Substitutions in an antibody Fv against bacterial translation initiation factor IF-1

The surface this antibody covers on bacterial translation initiation factor IF-1 consists mostly of β-strands and their connecting loops, with a bit of helix. All structures and outcomes here are computed, with each effect judged by comparing predicted interfaces, and none is measured.

Target: MPLKVQGKVIEALADSTFRVLLEENNSEILAYVAGRLRMNKIKILPGDTVVVEINSLSDKRGRIVYRGRMK

Starting Fv: VH: EVQLQQSGPVLVKPGASVKISCKASGYTFTDYRMHWVRQSNGKSLEWIGRIDLENGDTSYKHNFKDKASLTVDKSSSTAYMELHSLTSEDSAVYYCARNNLDYWGQGTTLTVSS VL: QAVVTQESALTTSPGETVTLTCRSSTGAGGARQDSNWVQEKPDHLFTGLIAGTSFRFPGVPARFSGSLIGDKAALTITGAQTEDEAIYFCALFYNNQYVFGGGTKLTVL

A model of the two together, with the target as the first chain:
């Protein structure tokens, strides 16, 4: 099962991807926006708190599934 | 492992249309966008357009708006590019590439010969 | 319309450090945060190296690094190896499109 981790969007990159600083381990990853968020036209901006899906904490790519803090 | 497998080489006459496929495996297909790029005479790369693989949204470079049509079949994890009204100037190797250009297909050679 | 300029060719030797550069004709935003580096090896074998100016993709050897040098994007190979002989393309993401440089042929003797 993928892990859900909270992070902060540091920088908007090309093609709807983002540099995100993960709170769990202070690593930076390249995160893309999940298709469901793109379909709902959710806008992600630098400074936003996001929830990212990854397979392990060592991953360098992740999927933004929610704009906001984890509950 | 991520793989992008393109359809084989194509030889056609001027005026024809062709459809090139790009089958993806090893990742969640609809989370990404697919870009299409061509390389003419083994040198310069030219971006053609891209398609959002979840919602089908497309964007094209201006000179390709009437030349290329991008589509997707989610059920087979396959992106398509149809090229229309071909001329010898369209002879090139055509690539699909996953967004941020990390993985590329092997290329499809298109030869338009009169 | 942006023009992306790269060195046409560079020669290096195994173990040496070499830097390839990429400059946009517009300068504004072109090379900084939106630059990508792609390697083409013989027989049209393309592999992505770097996105977002400095983000190295998983599986790319650590000797490859991306940076900004003034208004240019840069790809540095620290300790070049013979298998690094290839053509290197810079791609800038500008106005929702990629614009490619002409490619740099790197020879490792």
């Amino acid at each position: 099962m993928p892990l859900k981790v909270q992070g902060k969007v540091i920088e908007a990159l090309a093609d709807s991807t983002f540099r995100v600083l993960l709170e769990e381990n202070n690593s930076e990853i390249l995160a893309y926006v999940a298709g469901r968020l793109r379909m709902n036209k959710i806008k992600i901006l630098p400074g936003d708190t996001v929830v990212v899906e990854i397979n392990s904490l060592s991953d360098k790519r992740g999927r933004i599934v929610y704009r906001g803090r984890m509950k | 492992e991520v793989q992008l497998q393109q359809s084989g080489p194509v030889l056609v006459k001027p005026g024809a249309s062709v459809k090139i496929s790009c089958k993806a495996s090893g990742y969640t297909f609809t989370d990404y966008r697919m870009h299409w790029v061509r390389q003419s005479n083994g040198k310069s790369l030219e971006w053609i357009g891209r398609i959002d693989l979840e919602n089908g949204d497309t964007s094209y470079k201006h000179n390709f708006k009437d030349k290329a049509s991008l589509t997707v079949d989610k059920s087979s994890s396959t992106a398509y590019m149809e090229l229309h009204s071909l001329t010898s100037e369209d002879s090139a190797v055509y690539y699909c590439a996953r967004n941020n250009l990390d993985y590329w297909g092997q290329g499809t050679t298109l030869t338009v010969s009169s | 319309q942006a023009v992306v300029t790269q060195e046409s060719a560079l020669t290096t030797s195994p173990g040496e450090t070499v830097t390839l550069t990429c400059r946009s004709s517009t300068g504004a935003g072109g090379a900084r945060q939106d630059s990508n580096w792609v390697q083409e090896k013989p027989d049209h074998l393309f592999t992505g190296l770097i996105a977002g100016t400095s983000f190295r993709f998983p599986g790319v050897p650590a000797r490859f690094s991306g940076s900004l040098i003034g208004d240019k994007a840069a790809l540095t190979i620290t300790g070049a190896q013979t298998e690094d002989e290839a053509i290197y393309f810079c791609a800038l993401f500008y106005n929702n499109q990629y614009v490619f440089g002409g490619g740099t042929k790197l020879t490792v003797l």

Numbering runs sequentially along each chain, not by an antibody scheme. Each variant is built on the best design so far and compared with it.

1. What heavy-chain R50I does to predicted binding is weaken it. The CDR-H2 arginine only grazes target D15, yet with isoleucine the model cannot place the antibody confidently. A positive charge near that aspartate may matter more than the slight contact suggests.

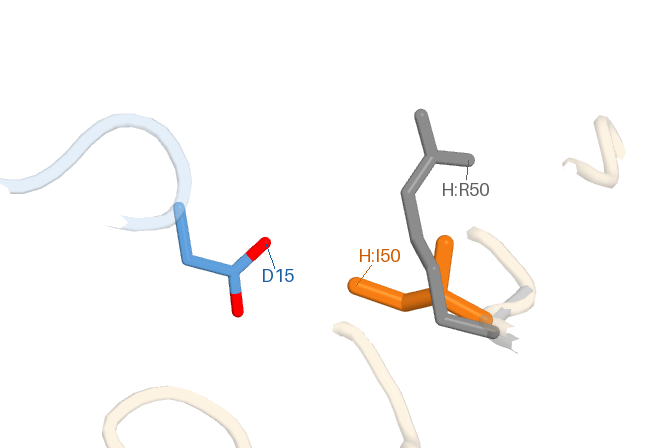
Heavy-chain R50I laid onto the earlier pose beside target D15, with the old side chain gray, the new one orange and target residues blue. Throughout, dashed lines are the polar contacts of just the one model drawn; only those that persist from model to model count as bonds in the text.

2. For light-chain F57Y + Y98T, the predicted effect on binding is strongly unfavorable. Beforehand, F57 in CDR-L2 rests on target L30, and Y98 in CDR-L3 brushes target A14 and D15. Afterward there is no reliable pose. Either the hydroxyl added at a hydrophobic contact or the lost ring could be responsible.

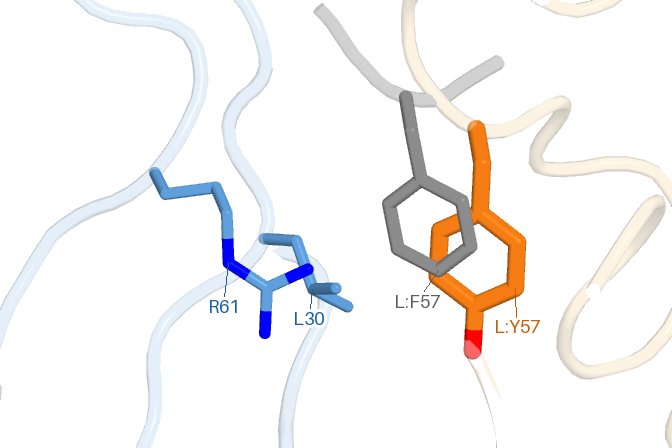
Light-chain F57Y with target L30 and R61.

3. Heavy-chain Y32R comes out as a large predicted regression. The CDR-H1 tyrosine lies against the target's own Y32, while the arginine version has no dependable pose. Target R38 and R63 are nearby, so charge repulsion is a plausible cause.

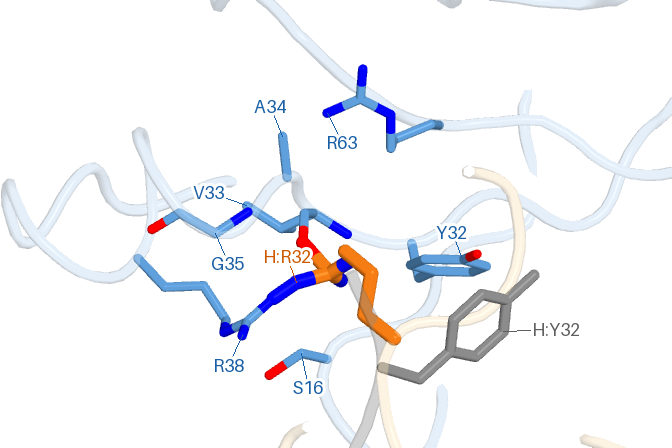
Heavy-chain Y32R with target residues including Y32, R38 and R63.

4. The light-chain P58S change seems to do next to nothing in the model. Proline in CDR-L2 packs against target K60, and serine hardly reaches it, which suggests that this packing contributes little. Proline stays.

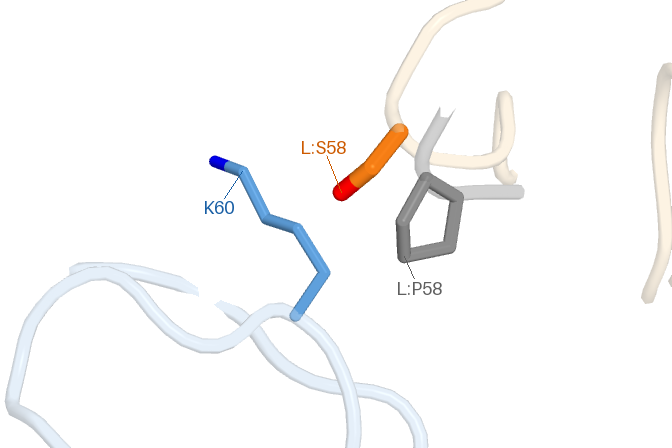
Light-chain P58S with target K60.

5. With light-chain D34K, the predicted binding outlook is strongly positive. The CDR-L1 aspartate skims target L13 and A14, whereas lysine lies along A12, L13 and A14. Light-chain T53 gains hydrogen bonds to target E11, and light-chain F55 trades target K60 for R19. Lysine probably helps by supplying a longer nonpolar stem and replacing a negative charge near E11. This becomes the best design so far.

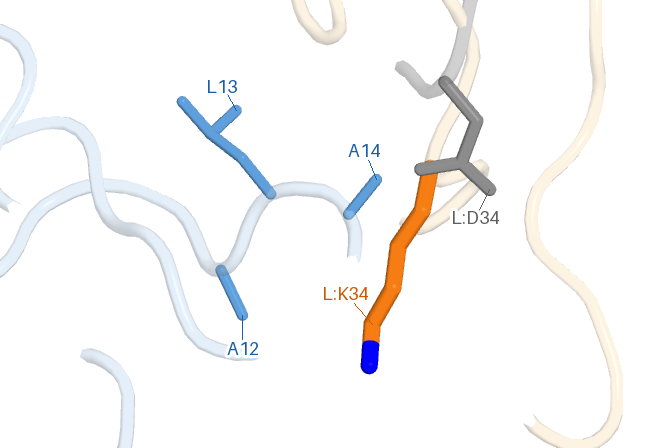
Light-chain D34K with target A12, L13 and A14.

6. What heavy-chain Y32F + N99T with light-chain K34P does to predicted binding is weaken it sharply. Phenylalanine still meets target Y32, and threonine in CDR-H3 still meets target D15, but proline loses the lysine's whole contact with A12 through A14. That loss is the likeliest cause, though it is not isolated.

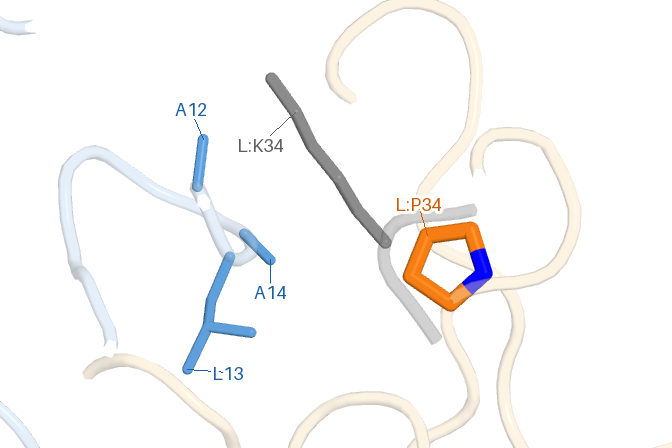
Light-chain K34P with target A12, L13 and A14.

7. On heavy-chain H35N + N99A with light-chain F93P, the computed call is unfavorable. Asparagine keeps the histidine's hydrogen bond to target D15, and alanine still touches D15. Proline retains only A14 of the phenylalanine's A14 and D15 contacts. Heavy-chain R33 also loses its salt bridge and hydrogen bond to D15, so a looser hold on this loop may outweigh a new salt bridge from light-chain K34 to target E11.

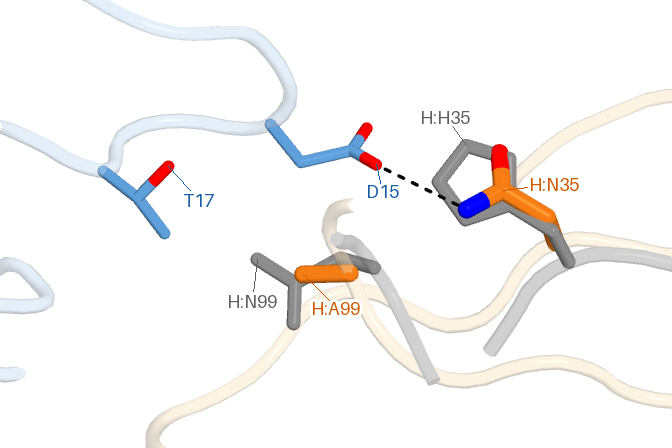
Heavy-chain N99A + H35N with target D15 and T17.

8. Heavy-chain E54Q + light-chain R32K is a predicted step back. Glutamine touches target G35 and M39 just as glutamate does, and lysine drops the arginine's faint contact with target P46. Light-chain K34 pairs with target E11 but leaves A12 and A14. That shift, or removing an acid near target R38, could explain the decline.

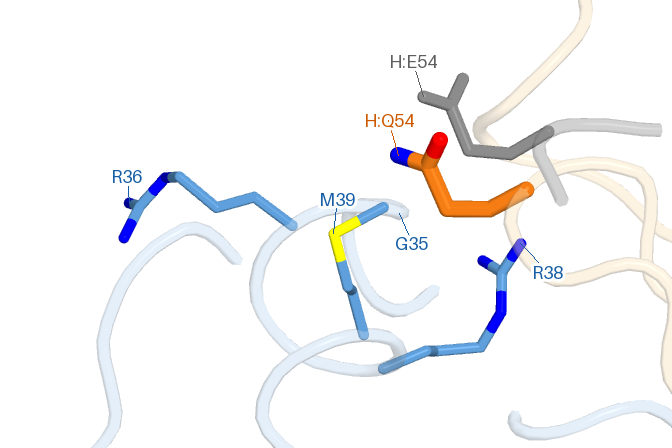
Heavy-chain E54Q with target G35, R36, R38 and M39.

9. The heavy-chain R33K + D52T + N99Q combination seems to hurt predicted binding badly. Beforehand, R33 forms a salt bridge with target D15 and hydrogen bonds to its backbone and to S16, D52 pairs with target R38, and N99 touches D15. The variant has no trustworthy pose. Altering two salt bridges at once may be too much, as threonine has no charge and lysine offers fewer hydrogen bond donors than arginine.

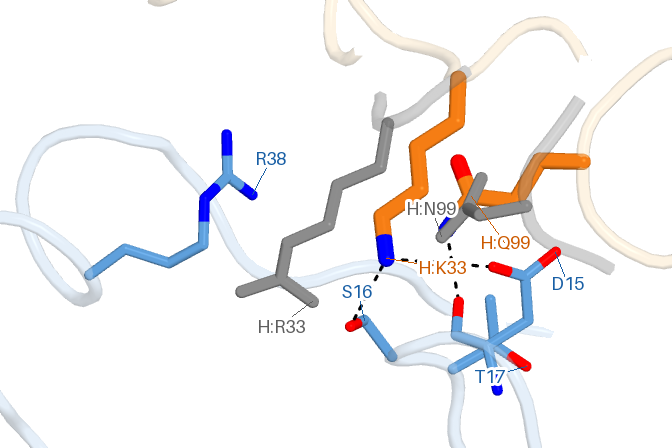
Heavy-chain R33K + N99Q with target D15, S16, T17 and R38.

10. For heavy-chain N55D + light-chain F93W, the predicted outlook is positive. Neither residue at heavy-chain 55 makes a lasting target contact. Tryptophan covers target A14 and D15 as phenylalanine does, perhaps more fully. Heavy-chain N99 swaps its D15 packing for a hydrogen bond to the A14 backbone, and heavy-chain Y32 reaches target R61. The larger ring could be helping, as could extra negative charge near the target's arginines. Both substitutions carry forward.

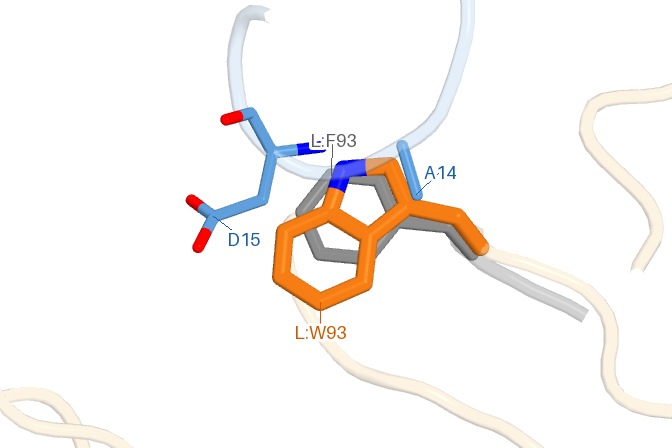
Light-chain F93W with target A14 and D15.

11. What heavy-chain N99G + N100D with light-chain G29V does to modelled binding is reduce it. Glycine loses N99's hydrogen bonds to target A14 and R61. N100 hydrogen bonds to the A14 backbone and T17 and packs against T17 and L30, while aspartate keeps just the T17 packing and adds a salt bridge to R61. Light-chain 29 stays off the target. The lost CDR-H3 hydrogen bonds are the likely cost.

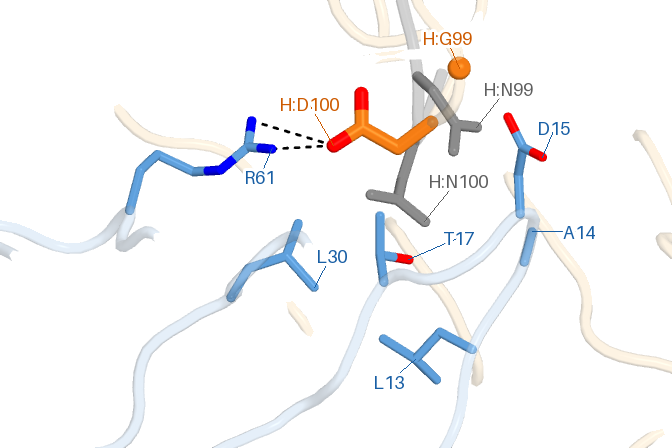
Heavy-chain N100D + N99G with target residues including A14, T17, L30 and R61.

12. Heavy-chain Y32F + D57E + N99G draws an unfavorable prediction. Phenylalanine sits on target Y32 instead of R61, and position 57 makes no steady contact either way. Glycine again gives up its predecessor's hydrogen bonds, and the unchanged heavy-chain N100 loses its bonds to target A14 and T17. A more flexible CDR-H3 may position N100 less well.

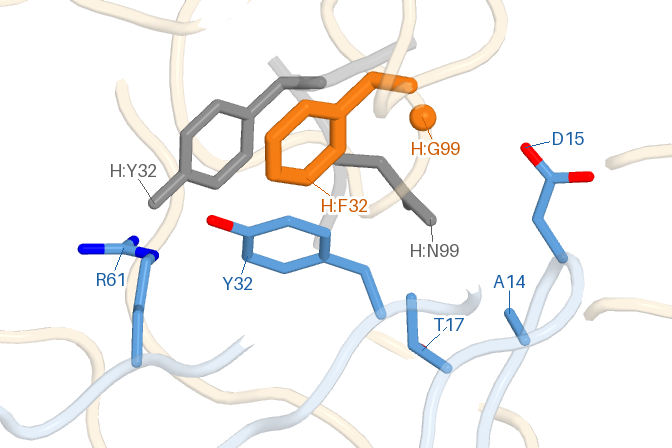
Heavy-chain N99G + Y32F with target A14, D15, T17, Y32 and R61.

13. Heavy-chain N100D alone is a large predicted regression. Aspartate forms a salt bridge with target R61 but abandons A14, T17 and L30, and heavy-chain N99 loses its A14 hydrogen bond too. Asparagine's amide can donate a hydrogen bond to a backbone carbonyl, which a carboxylate cannot. The new ion pair apparently does not compensate.

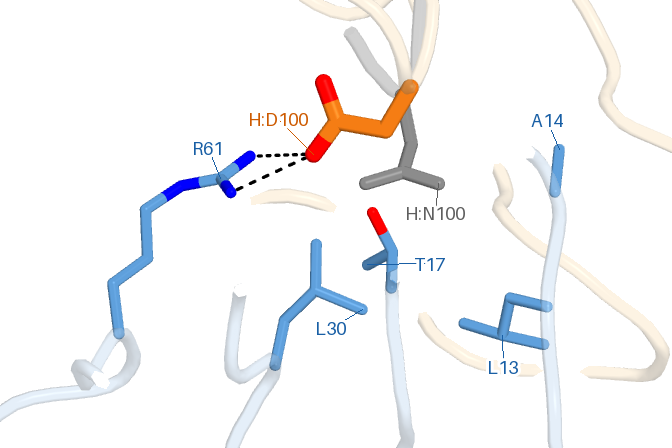
Heavy-chain N100D with target L13, A14, T17, L30 and R61.

14. Heavy-chain Y32M with light-chain R32K + P58E seems to help in the model. Methionine gives up the tyrosine's contact with target R61, light-chain 32 remains off the target, and glutamate packs against target K60 as proline does. An acid beside K60 is chemically reasonable, but no salt bridge appears, and the contacts do not explain the gain. All three substitutions join the best design so far.

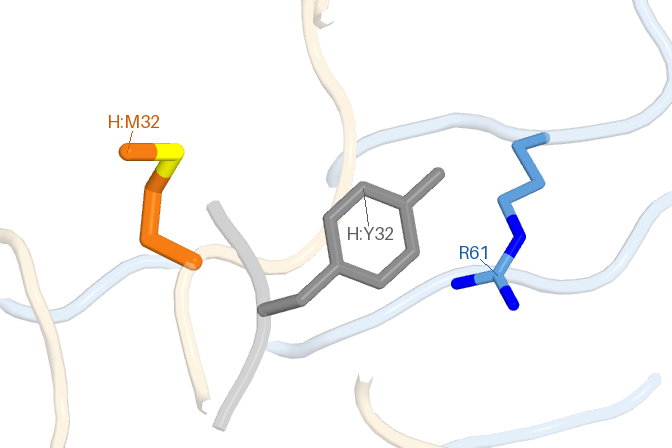
Heavy-chain Y32M with target R61.

15. With heavy-chain D31W + D52M and light-chain K34N, the predicted outlook is negative. Aspartate 31 touches only target Y32, while tryptophan also spreads over P2, E53, I54, N55 and G62. However, methionine reduces the salt bridge with target R38 to packing, and asparagine keeps L13 but loses A12. Heavy-chain E54 and D55 pick up salt bridges to target R63 and R38, respectively, so a broader footprint and replacement ion pairs appear insufficient here.

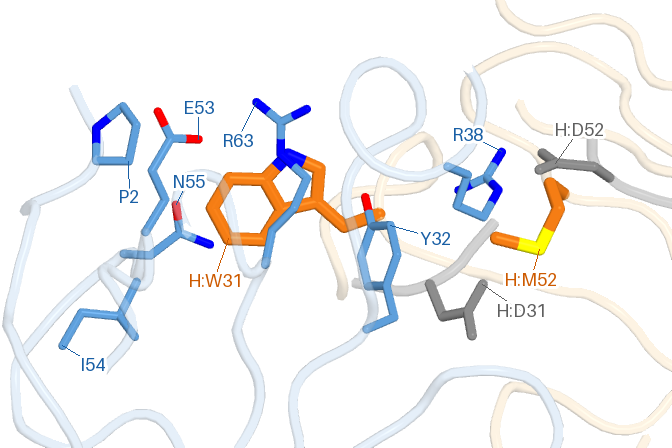
Heavy-chain D31W + D52M with target residues including P2, Y32, R38 and N55.

16. What heavy-chain N100S + D102E with light-chain Y98I does to predicted binding is weaken it greatly. Serine only brushes target T17 and R61, losing the T17 hydrogen bond and L30 packing. Glutamate preserves the salt bridge to R61, while isoleucine loses the tyrosine's contact with target A14. Serine may simply be too short, though the other substitutions could share the blame.

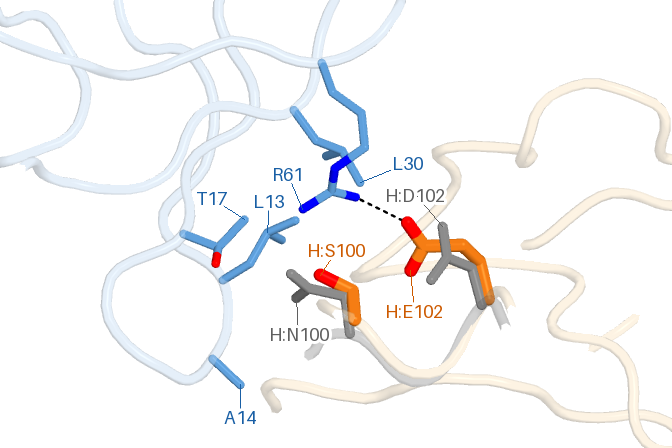
Heavy-chain N100S + D102E with target L13, A14, T17, L30 and R61.

17. For heavy-chain M32F + N100D, the computed call is strongly unfavorable. Phenylalanine gains packing on target Y32 and a backbone hydrogen bond to R38, where methionine has no steady contact. Aspartate again exchanges target T17 and L30 for a salt bridge to R61. Given variant 13, N100D is the probable cause.

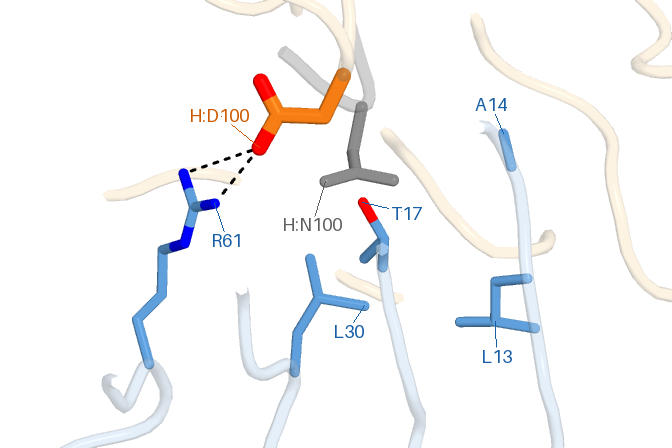
Heavy-chain N100D with target L13, A14, T17, L30 and R61.

The best design overall is variant 14, carrying heavy-chain Y32M + N55D and light-chain R32K + D34K + P58E + F93W. Its interface is confidently modelled, and it is predicted to bind far better than the starting Fv.

Final Fv: VH: EVQLQQSGPVLVKPGASVKISCKASGYTFTDMRMHWVRQSNGKSLEWIGRIDLEDGDTSYKHNFKDKASLTVDKSSSTAYMELHSLTSEDSAVYYCARNNLDYWGQGTTLTVSS VL: QAVVTQESALTTSPGETVTLTCRSSTGAGGAKQKSNWVQEKPDHLFTGLIAGTSFRFEGVPARFSGSLIGDKAALTITGAQTEDEAIYFCALWYNNQYVFGGGTKLTVL

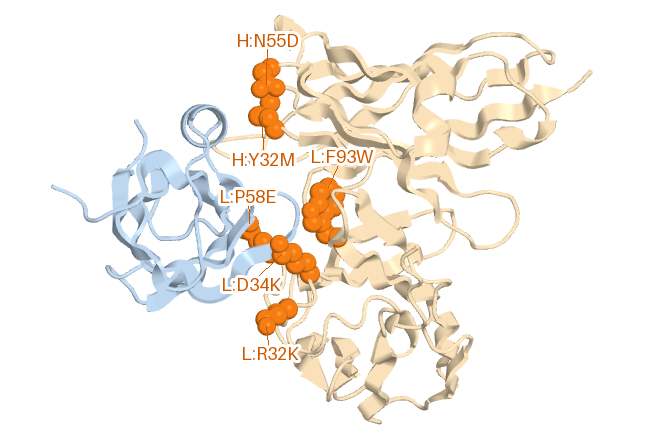
The whole final complex, with the target pale blue, the binder pale orange and side chains that differ from the start shown as orange spheres.

For this target, the predictions favor a close fit around the stretch from E11 to T17. Light-chain 34 does best with lysine lying along target A12 and L13, the only gain traced to a single substitution. Light-chain T53 hydrogen bonds to E11, and aromatics at light-chain 93 and 98 cover A14. Heavy-chain 100 favors asparagine, a neutral donor that bonds to T17 and packs against L30, with asparagine beside it at 99. Light-chain F55 and F57 provide further hydrophobic cover for L30.

The favored designs also match the target's charges, with heavy-chain R33 and R50 on D15, heavy-chain D52 on R38 and heavy-chain D102 on R61. The clearest things to avoid are arginine at heavy-chain 32, isoleucine at heavy-chain 50 and aspartate at heavy-chain 100. Shrinking light-chain 34, 93 or 98 and replacing heavy-chain N99 or D52 also look risky, although those changes appear only in combinations. In these predictions, a new salt bridge or a bigger contact patch is no reason to give up the existing hydrogen bonds and packing around target A12 to T17.